# Fitting a helical minibinder to a plant E3 ubiquitin transferase

How does a small protein hold on to a helical surface where oily side chains lie among charged ones? It must cover the nonpolar patches without stranding a charge away from water or a partner. The target posing this problem is a RING-type E3 ubiquitin transferase from Pentapetalae, possibly just one domain of it.

Target sequence: MAPLLSAAEQAEQLKQDGINYFQKNRFAAAIDAYTEAITLCPNVPIYWTNRALCHRKRDDWTRVEEDCRRAIQ

Starting 91-residue binder: MSEEEKRLVRLVIESFERVLSAESIPEDFLVGLRAVGKLVLGFIDDEEKEERLKEALYRLKEVYRESGGEDTEEVKEAVREVIEALREAMK

Computed backbone of the complex, before any changes:
């Protein structure tokens, strides 16, 4: 049986999943992956800014600003 | 640069300006500001202005790391360089 992943390791894998979805223009799936990473590790700014980039691709400037503000908090 | 992009750049500038007036700045806050600053790089269509901001953000990271997390005058000067690069990008 493989070792259990920590929350931080799981969140980093979810970030990588989100990046892969983003590169395929699957922005809804990328948002879901980054959201799960944020749930596990809310104090990692890159998860928020990566989700902001997804919202930018969907022209959702309200969500872009919200996520950027969260990244700075 | 669109009006929406400019609004976000102004948010970033204001946030960095708050860093200059703060007595103590946590590392997590600067990490967050750098992350948003890198996002803003994607709004800059002028290659020279983009490179200036990129270099300013990199210097801020390095100067802050070398300071051992202390809010030194060198850190504040690096923050001013980021602000100037952002302002130039909006022209």
């Amino acid at each position: 049986m493989a070792p259990l992943l920590s929350a931080a390791e799981q969140a980093e894998q979810l970030k990588q999943d989100g990046i892969n979805y983003f590169q395929k223009n699957r922005f809804a799936a990328a948002i879901d992956a980054y959201t799960e990473a944020i749930t596990l590790c809310p104090n990692v700014p890159i998860y928020w800014t990566n989700r902001a980039l997804c919202h930018r691709k969907r022209d959702d400037w309200t969500r872009v600003e919200e996520d950027c503000r969260r990244a700075i908090q | 640069m669109s009006e929406e992009e400019k609004r976000l750049v102004r948010l970033v500038i204001e946030s960095f300006e708050r860093v200059l007036s703060a007595e103590s700045i946590p590392e997590d806050f600067l990490v967050g500001l750098r992350a948003v600053g890198k996002l803003v790089l994607g709004f800059i269509d002028d290659e020279e202005k983009e490179e200036r901001l990129k270099e300013a953000l990199y210097r801020l990271k390095e100067v802050y790391r070398e300071s051992g997390g202390e809010d030194t005058e060198e850190v504040k000067e690096a923050v001013r360089e980021v602000i100037e690069a952002l302002r130039e990008a909006m022209k």

All structures and effects on binding here come from a model's predictions, with nothing measured in the laboratory. Each variant changes the binder and is compared with the parent sequence, the best design up to that point.

## 1. What does F29W/V36I do in the binder's second helix?

It is predicted to destabilize the complex. Binder F29 rests against target I72, which W29 only grazes. I36 keeps the valine's contacts with target C68 and I72 and adds A71. The bulky indole may fit poorly, though neither change is tested alone. The parent sequence stays.

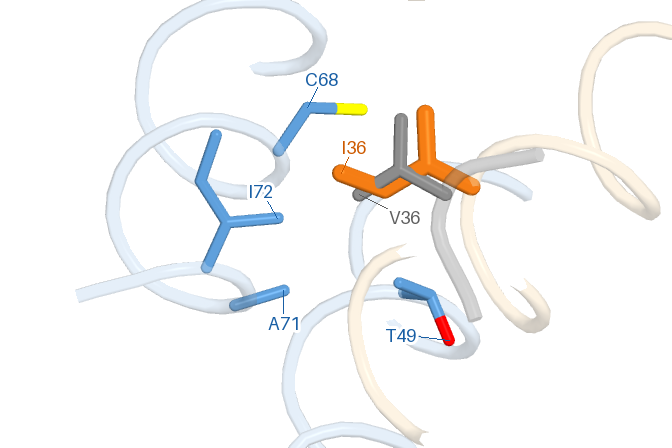
Binder V36I beside target T49, C68, A71 and I72, with the old side chain gray, the new one orange and target residues blue. Dashes in these pictures mark polar contacts in a single prediction; the text goes by what most predictions agree on, which may be fewer bonds.

## 2. What comes of E4K/L11F/V31I, spanning the first and second helices?

Predicted stability is about the same. Binder F11 reaches target I72 as well as the leucine's partner, R69. Position 4 stays against target W61 despite its reversed charge, and position 31 stays against target P45. None of these changes is kept.

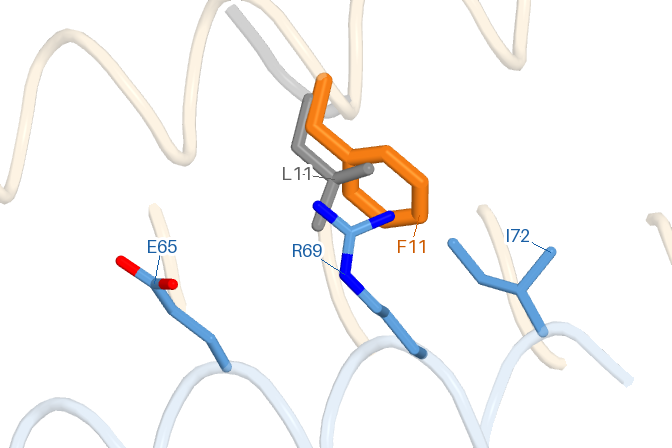
Binder L11F with target E65, R69 and I72.

## 3. How does D28N/A35L fare in the second helix?

This pair is predicted to stabilize the complex. Binder A35 touches only target T49, while leucine also covers P45 and I46, plausibly shielding that patch from water. Binder D28 only brushes target P45, but N28, whose amide can donate hydrogen bonds, bonds to the backbone of target N43. Both changes enter the parent sequence.

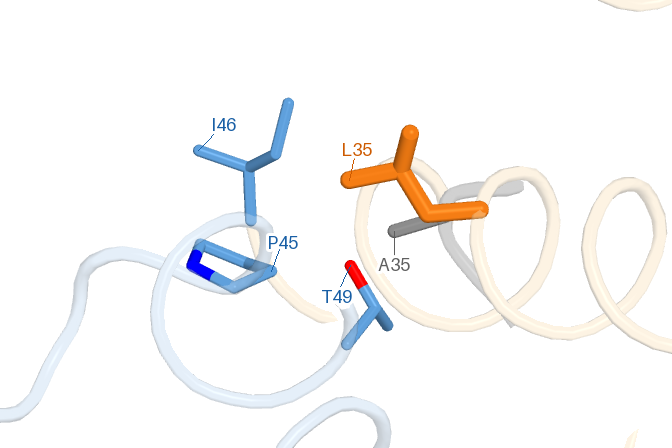
Binder A35L with target P45, I46 and T49.

## 4. What happens with L8K/F29M?

Strong destabilization is predicted. In the parent sequence, binder L8 lies against target C68 and binder F29 against target I72. The variant cannot be placed reliably, so its contacts are unknown. Burying a charge at position 8 is one possible cost. The variant is dropped.

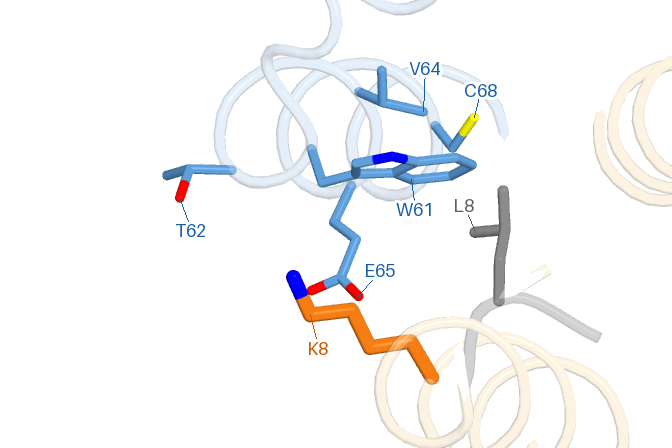
Binder L8K, laid onto the earlier design's pose, with target W61, V64, E65 and C68.

## 5. Where does L33N/F43I lead?

The complex is predicted to be destabilized. Binder F43 leans on target W61, whereas isoleucine scarcely reaches W61 or R56, suggesting that the ring supplies useful reach. Binder N33 still meets target I72, but with a polar group, and binder N28 loses its hydrogen bond. Neither change is retained.

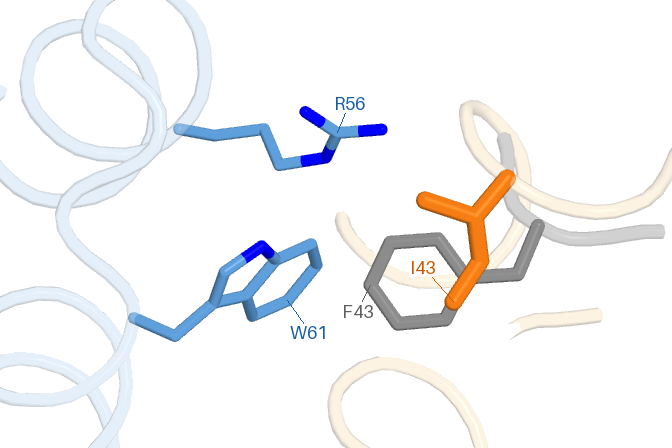
Binder F43I with target R56 and W61.

## 6. What is the effect of E5A/L33M?

The model predicts a sharply destabilized complex. Binder A5 still touches target W61 but cannot make the glutamate's salt bridge to target R56, a likely cost. Binder M33 keeps the leucine's contact with target I72, while binder N28 loses its hydrogen bond. The parent sequence stands.

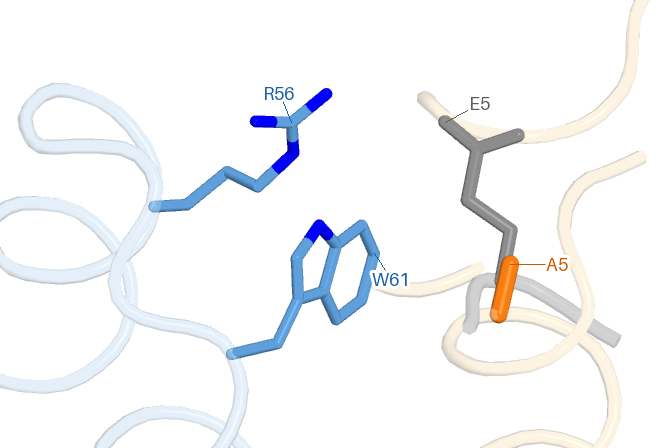
Binder E5A with target R56 and W61.

## 7. How does the complex respond to L11F/L39V?

Stabilization is predicted, and both changes are kept. Binder L39 touches target L53, and the shorter valine adds T49 and C68, perhaps by sitting more snugly. Binder F11 meets target R69 and I72, as leucine does in this parent sequence. The gain comes despite lost contacts at binder R7, N28 and V36.

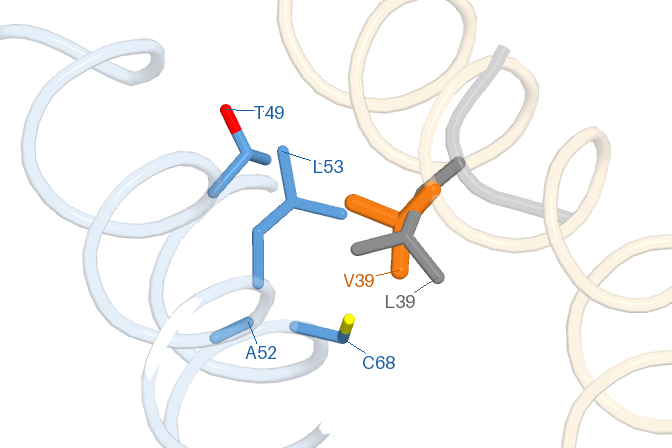
Binder L39V with target T49, A52, L53 and C68.

## 8. What follows from S15A/F29Q/L41A?

Together they are predicted to stabilize the complex. Like phenylalanine, binder Q29 lies against target I72, but it also hydrogen-bonds to that residue's backbone. Binder V36 regains I72 too. Neither new alanine has a lasting target contact, so any contribution from them is probably indirect. All three changes carry forward.

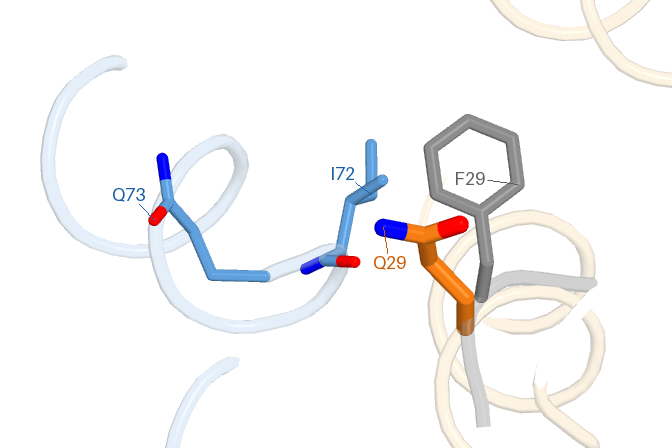
Binder F29Q with target I72 and Q73.

## 9. What does E4T/G32A bring?

The variant is predicted to destabilize the complex. Binder G32 skims target P45, A71 and I72, while alanine engages only P45. Position 4 still meets target W61. Binder E5 loses its salt bridge and binder Q29 loses target I72, so the added methyl may nudge the helices apart. Both changes are discarded.

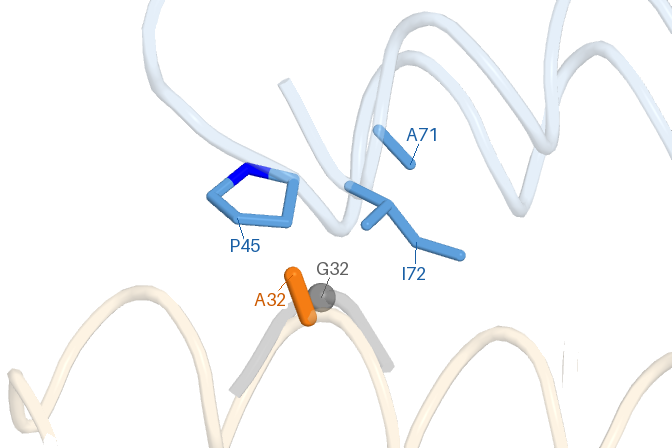
Binder G32A with target P45, A71 and I72.

## 10. How does R7E/F11W play out in the first helix?

A large destabilization is predicted. Binder R7 forms a salt bridge with target E65, whereas E7 shares that residue's charge and makes no lasting contact. Binder W11 adds target C68 to R69 and I72, yet the wider contact does not rescue the pair. The parent sequence remains.

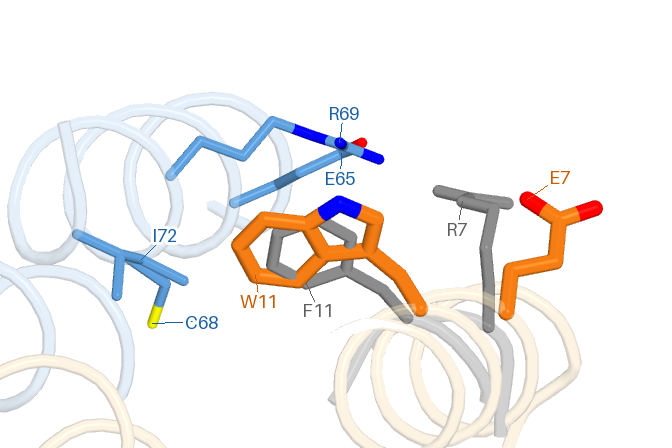
Binder R7E/F11W with target E65, C68, R69 and I72.

## 11. What about L8H/F43M?

These changes are predicted to destabilize the complex severely. Binder H8 adds target E65 to the leucine's C68, and binder M43 keeps the phenylalanine's partners, target R56 and W61. Binder Q29 loses its nonpolar contact with target I72. The contacts explain little, though a polar ring at position 8 may be costly to bury. The pair is dropped.

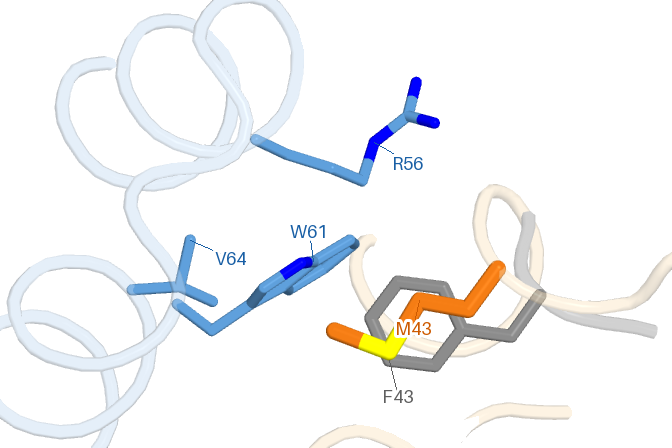
Binder F43M with target R56, W61 and V64.

## 12. What does L35Y/V39A do?

Destabilization is the predicted result. Binder Y35 keeps target I46 and T49 but loses P45, and binder A39 keeps target L53 but loses T49. Binder Q29's hydrogen bond also goes. A flat ring and a lone methyl seem to fill this stretch less well, and neither is adopted.

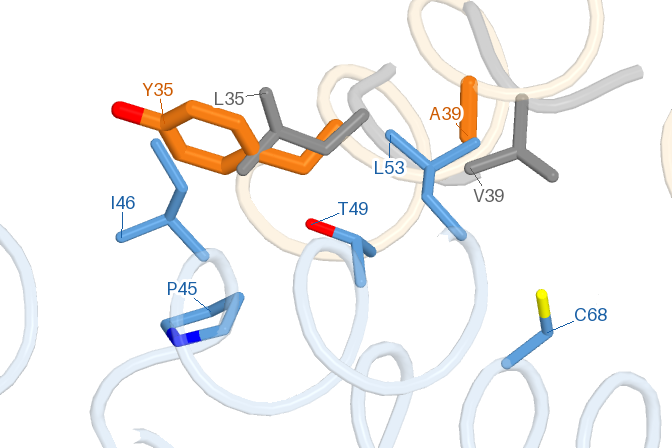
Binder L35Y/V39A with target P45, I46, T49, L53 and C68.

## 13. How does G32Y/L33H fare?

The complex is predicted to be heavily destabilized. Binder Y32 touches target P45 but not the glycine's other neighbors, and H33 hardly reaches the leucine's partner, target I72. Binder E5 loses its salt bridge, and binder R7 ends up near the like-charged target R69. Bulk at position 32 may shift the whole binder. The variant is set aside.

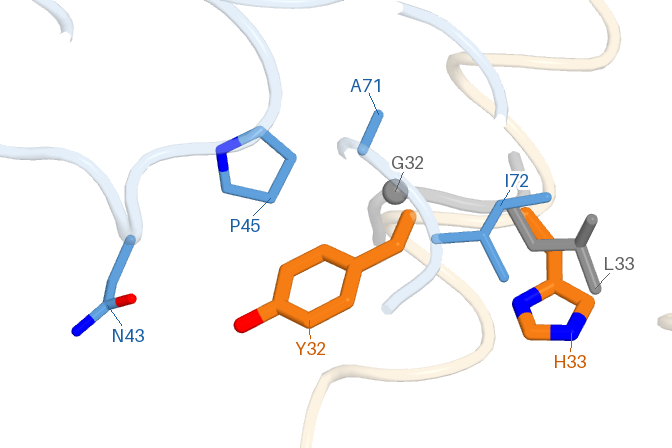
Binder G32Y/L33H with target N43, P45, A71 and I72.

## 14. What comes of E4R/R7K?

Predicted stability is essentially unchanged. Position 4 still meets target W61. Binder K7 sits near the positive target R69 instead of pairing with E65, and binder Q29 loses its hydrogen bond. Evidently neither lost bond is indispensable here. The parent sequence is retained.

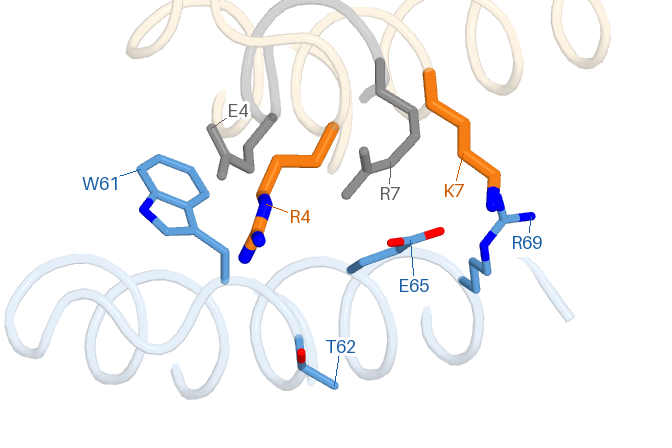
Binder E4R/R7K with target W61, T62, E65 and R69.

## 15. What happens with E5Y/L35W?

The pair is predicted to destabilize the complex greatly. Binder Y5 touches target W61 but gives up the salt bridge to R56. Binder W35, like tyrosine before it, keeps target I46 and T49 but misses P45, suggesting that large rings fit awkwardly. Neither change is kept.

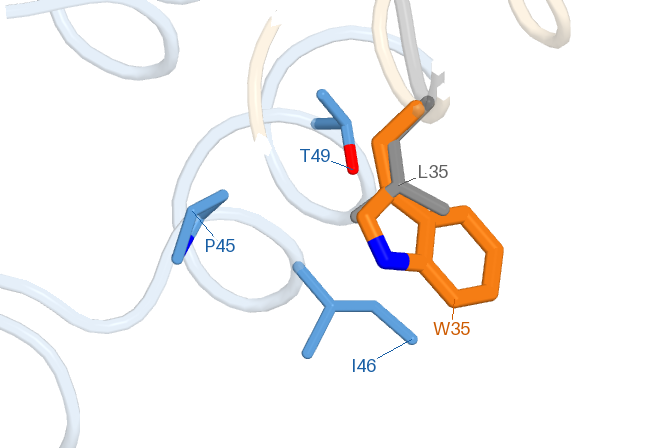
Binder L35W with target P45, I46 and T49.

## 16. Where does E5V/L35N lead?

The model predicts a destabilized complex. Binder V5 touches target W61 without the R56 salt bridge, and polar N35 keeps only target T49, leaving P45 and I46. Binder Q29 also lets go of target I72. New contacts at binder L8, G42 and F43 do not appear to compensate, and the parent sequence holds.

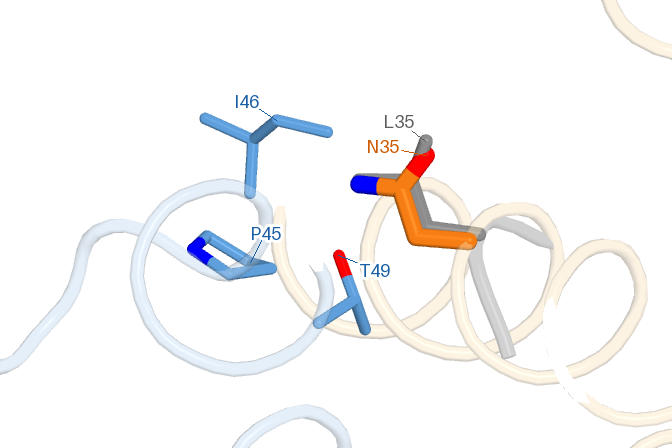
Binder L35N with target P45, I46 and T49.

## 17. What is the effect of E4N/L8I?

It is predicted to stabilize the complex. Binder L8 touches target C68, whereas isoleucine, branched nearer the backbone, nestles against W61, V64 and E65. Binder F11 now also covers target E65 and C68, and binder G42's backbone hydrogen-bonds to target R56. Position 4 keeps target W61. A better-seated first helix may explain the gain, and both changes are kept.

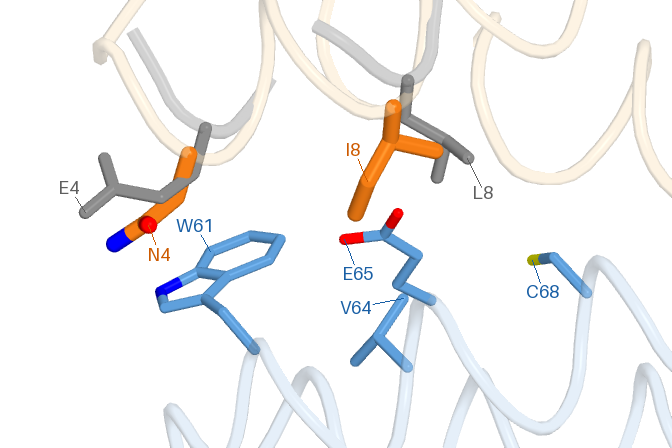
Binder E4N/L8I with target W61, V64, E65 and C68.

## What does this target want from a binder?

The best design is variant 17, combining E4N/L8I/L11F/S15A/D28N/F29Q/A35L/L39V/L41A. It is predicted to form a far more stable complex than the starting binder, with a confidently modelled interface.

Final sequence: MSENEKRIVRFVIEAFERVLSAESIPENQLVGLRLVGKVVAGFIDDEEKEERLKEALYRLKEVYRESGGEDTEEVKEAVREVIEALREAMK

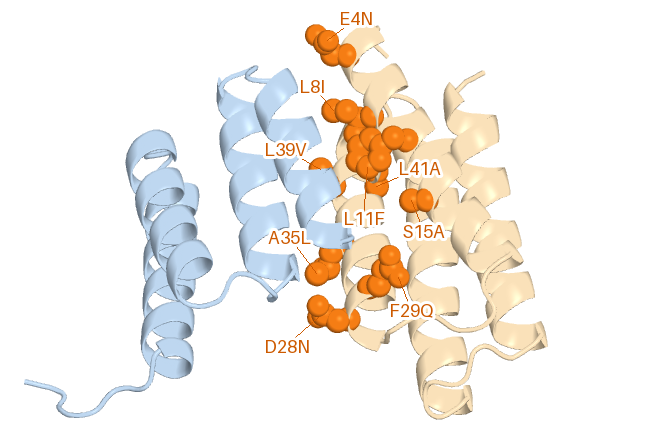
The whole final complex, with the target pale blue, the binder pale orange and side chains that differ from the start as orange spheres.

Because changes come in groups, each position's preference is an inference. The predictions favor a core of medium-sized aliphatic side chains: binder I8 against target W61 and V64, L35 across P45, I46 and T49, V39 against T49 and L53, and L33 and V36 against I72. They favor phenylalanine at binder position 11, spanning target E65 to I72, and at binder position 43, against target R56 and W61.

Around that core, they favor amides at binder 28 and 29 that bond to the target's backbone, and arginine at 7 opposite target E65. Glutamate is favored at binder 5, although its salt bridge to target R56 is not among the final contacts. Binder position 4 appears tolerant of either charge.

The predictions argue against charged or polar residues at binder 8, a negative charge at 7, anything larger than glycine at 32, and large rings or asparagine at 35.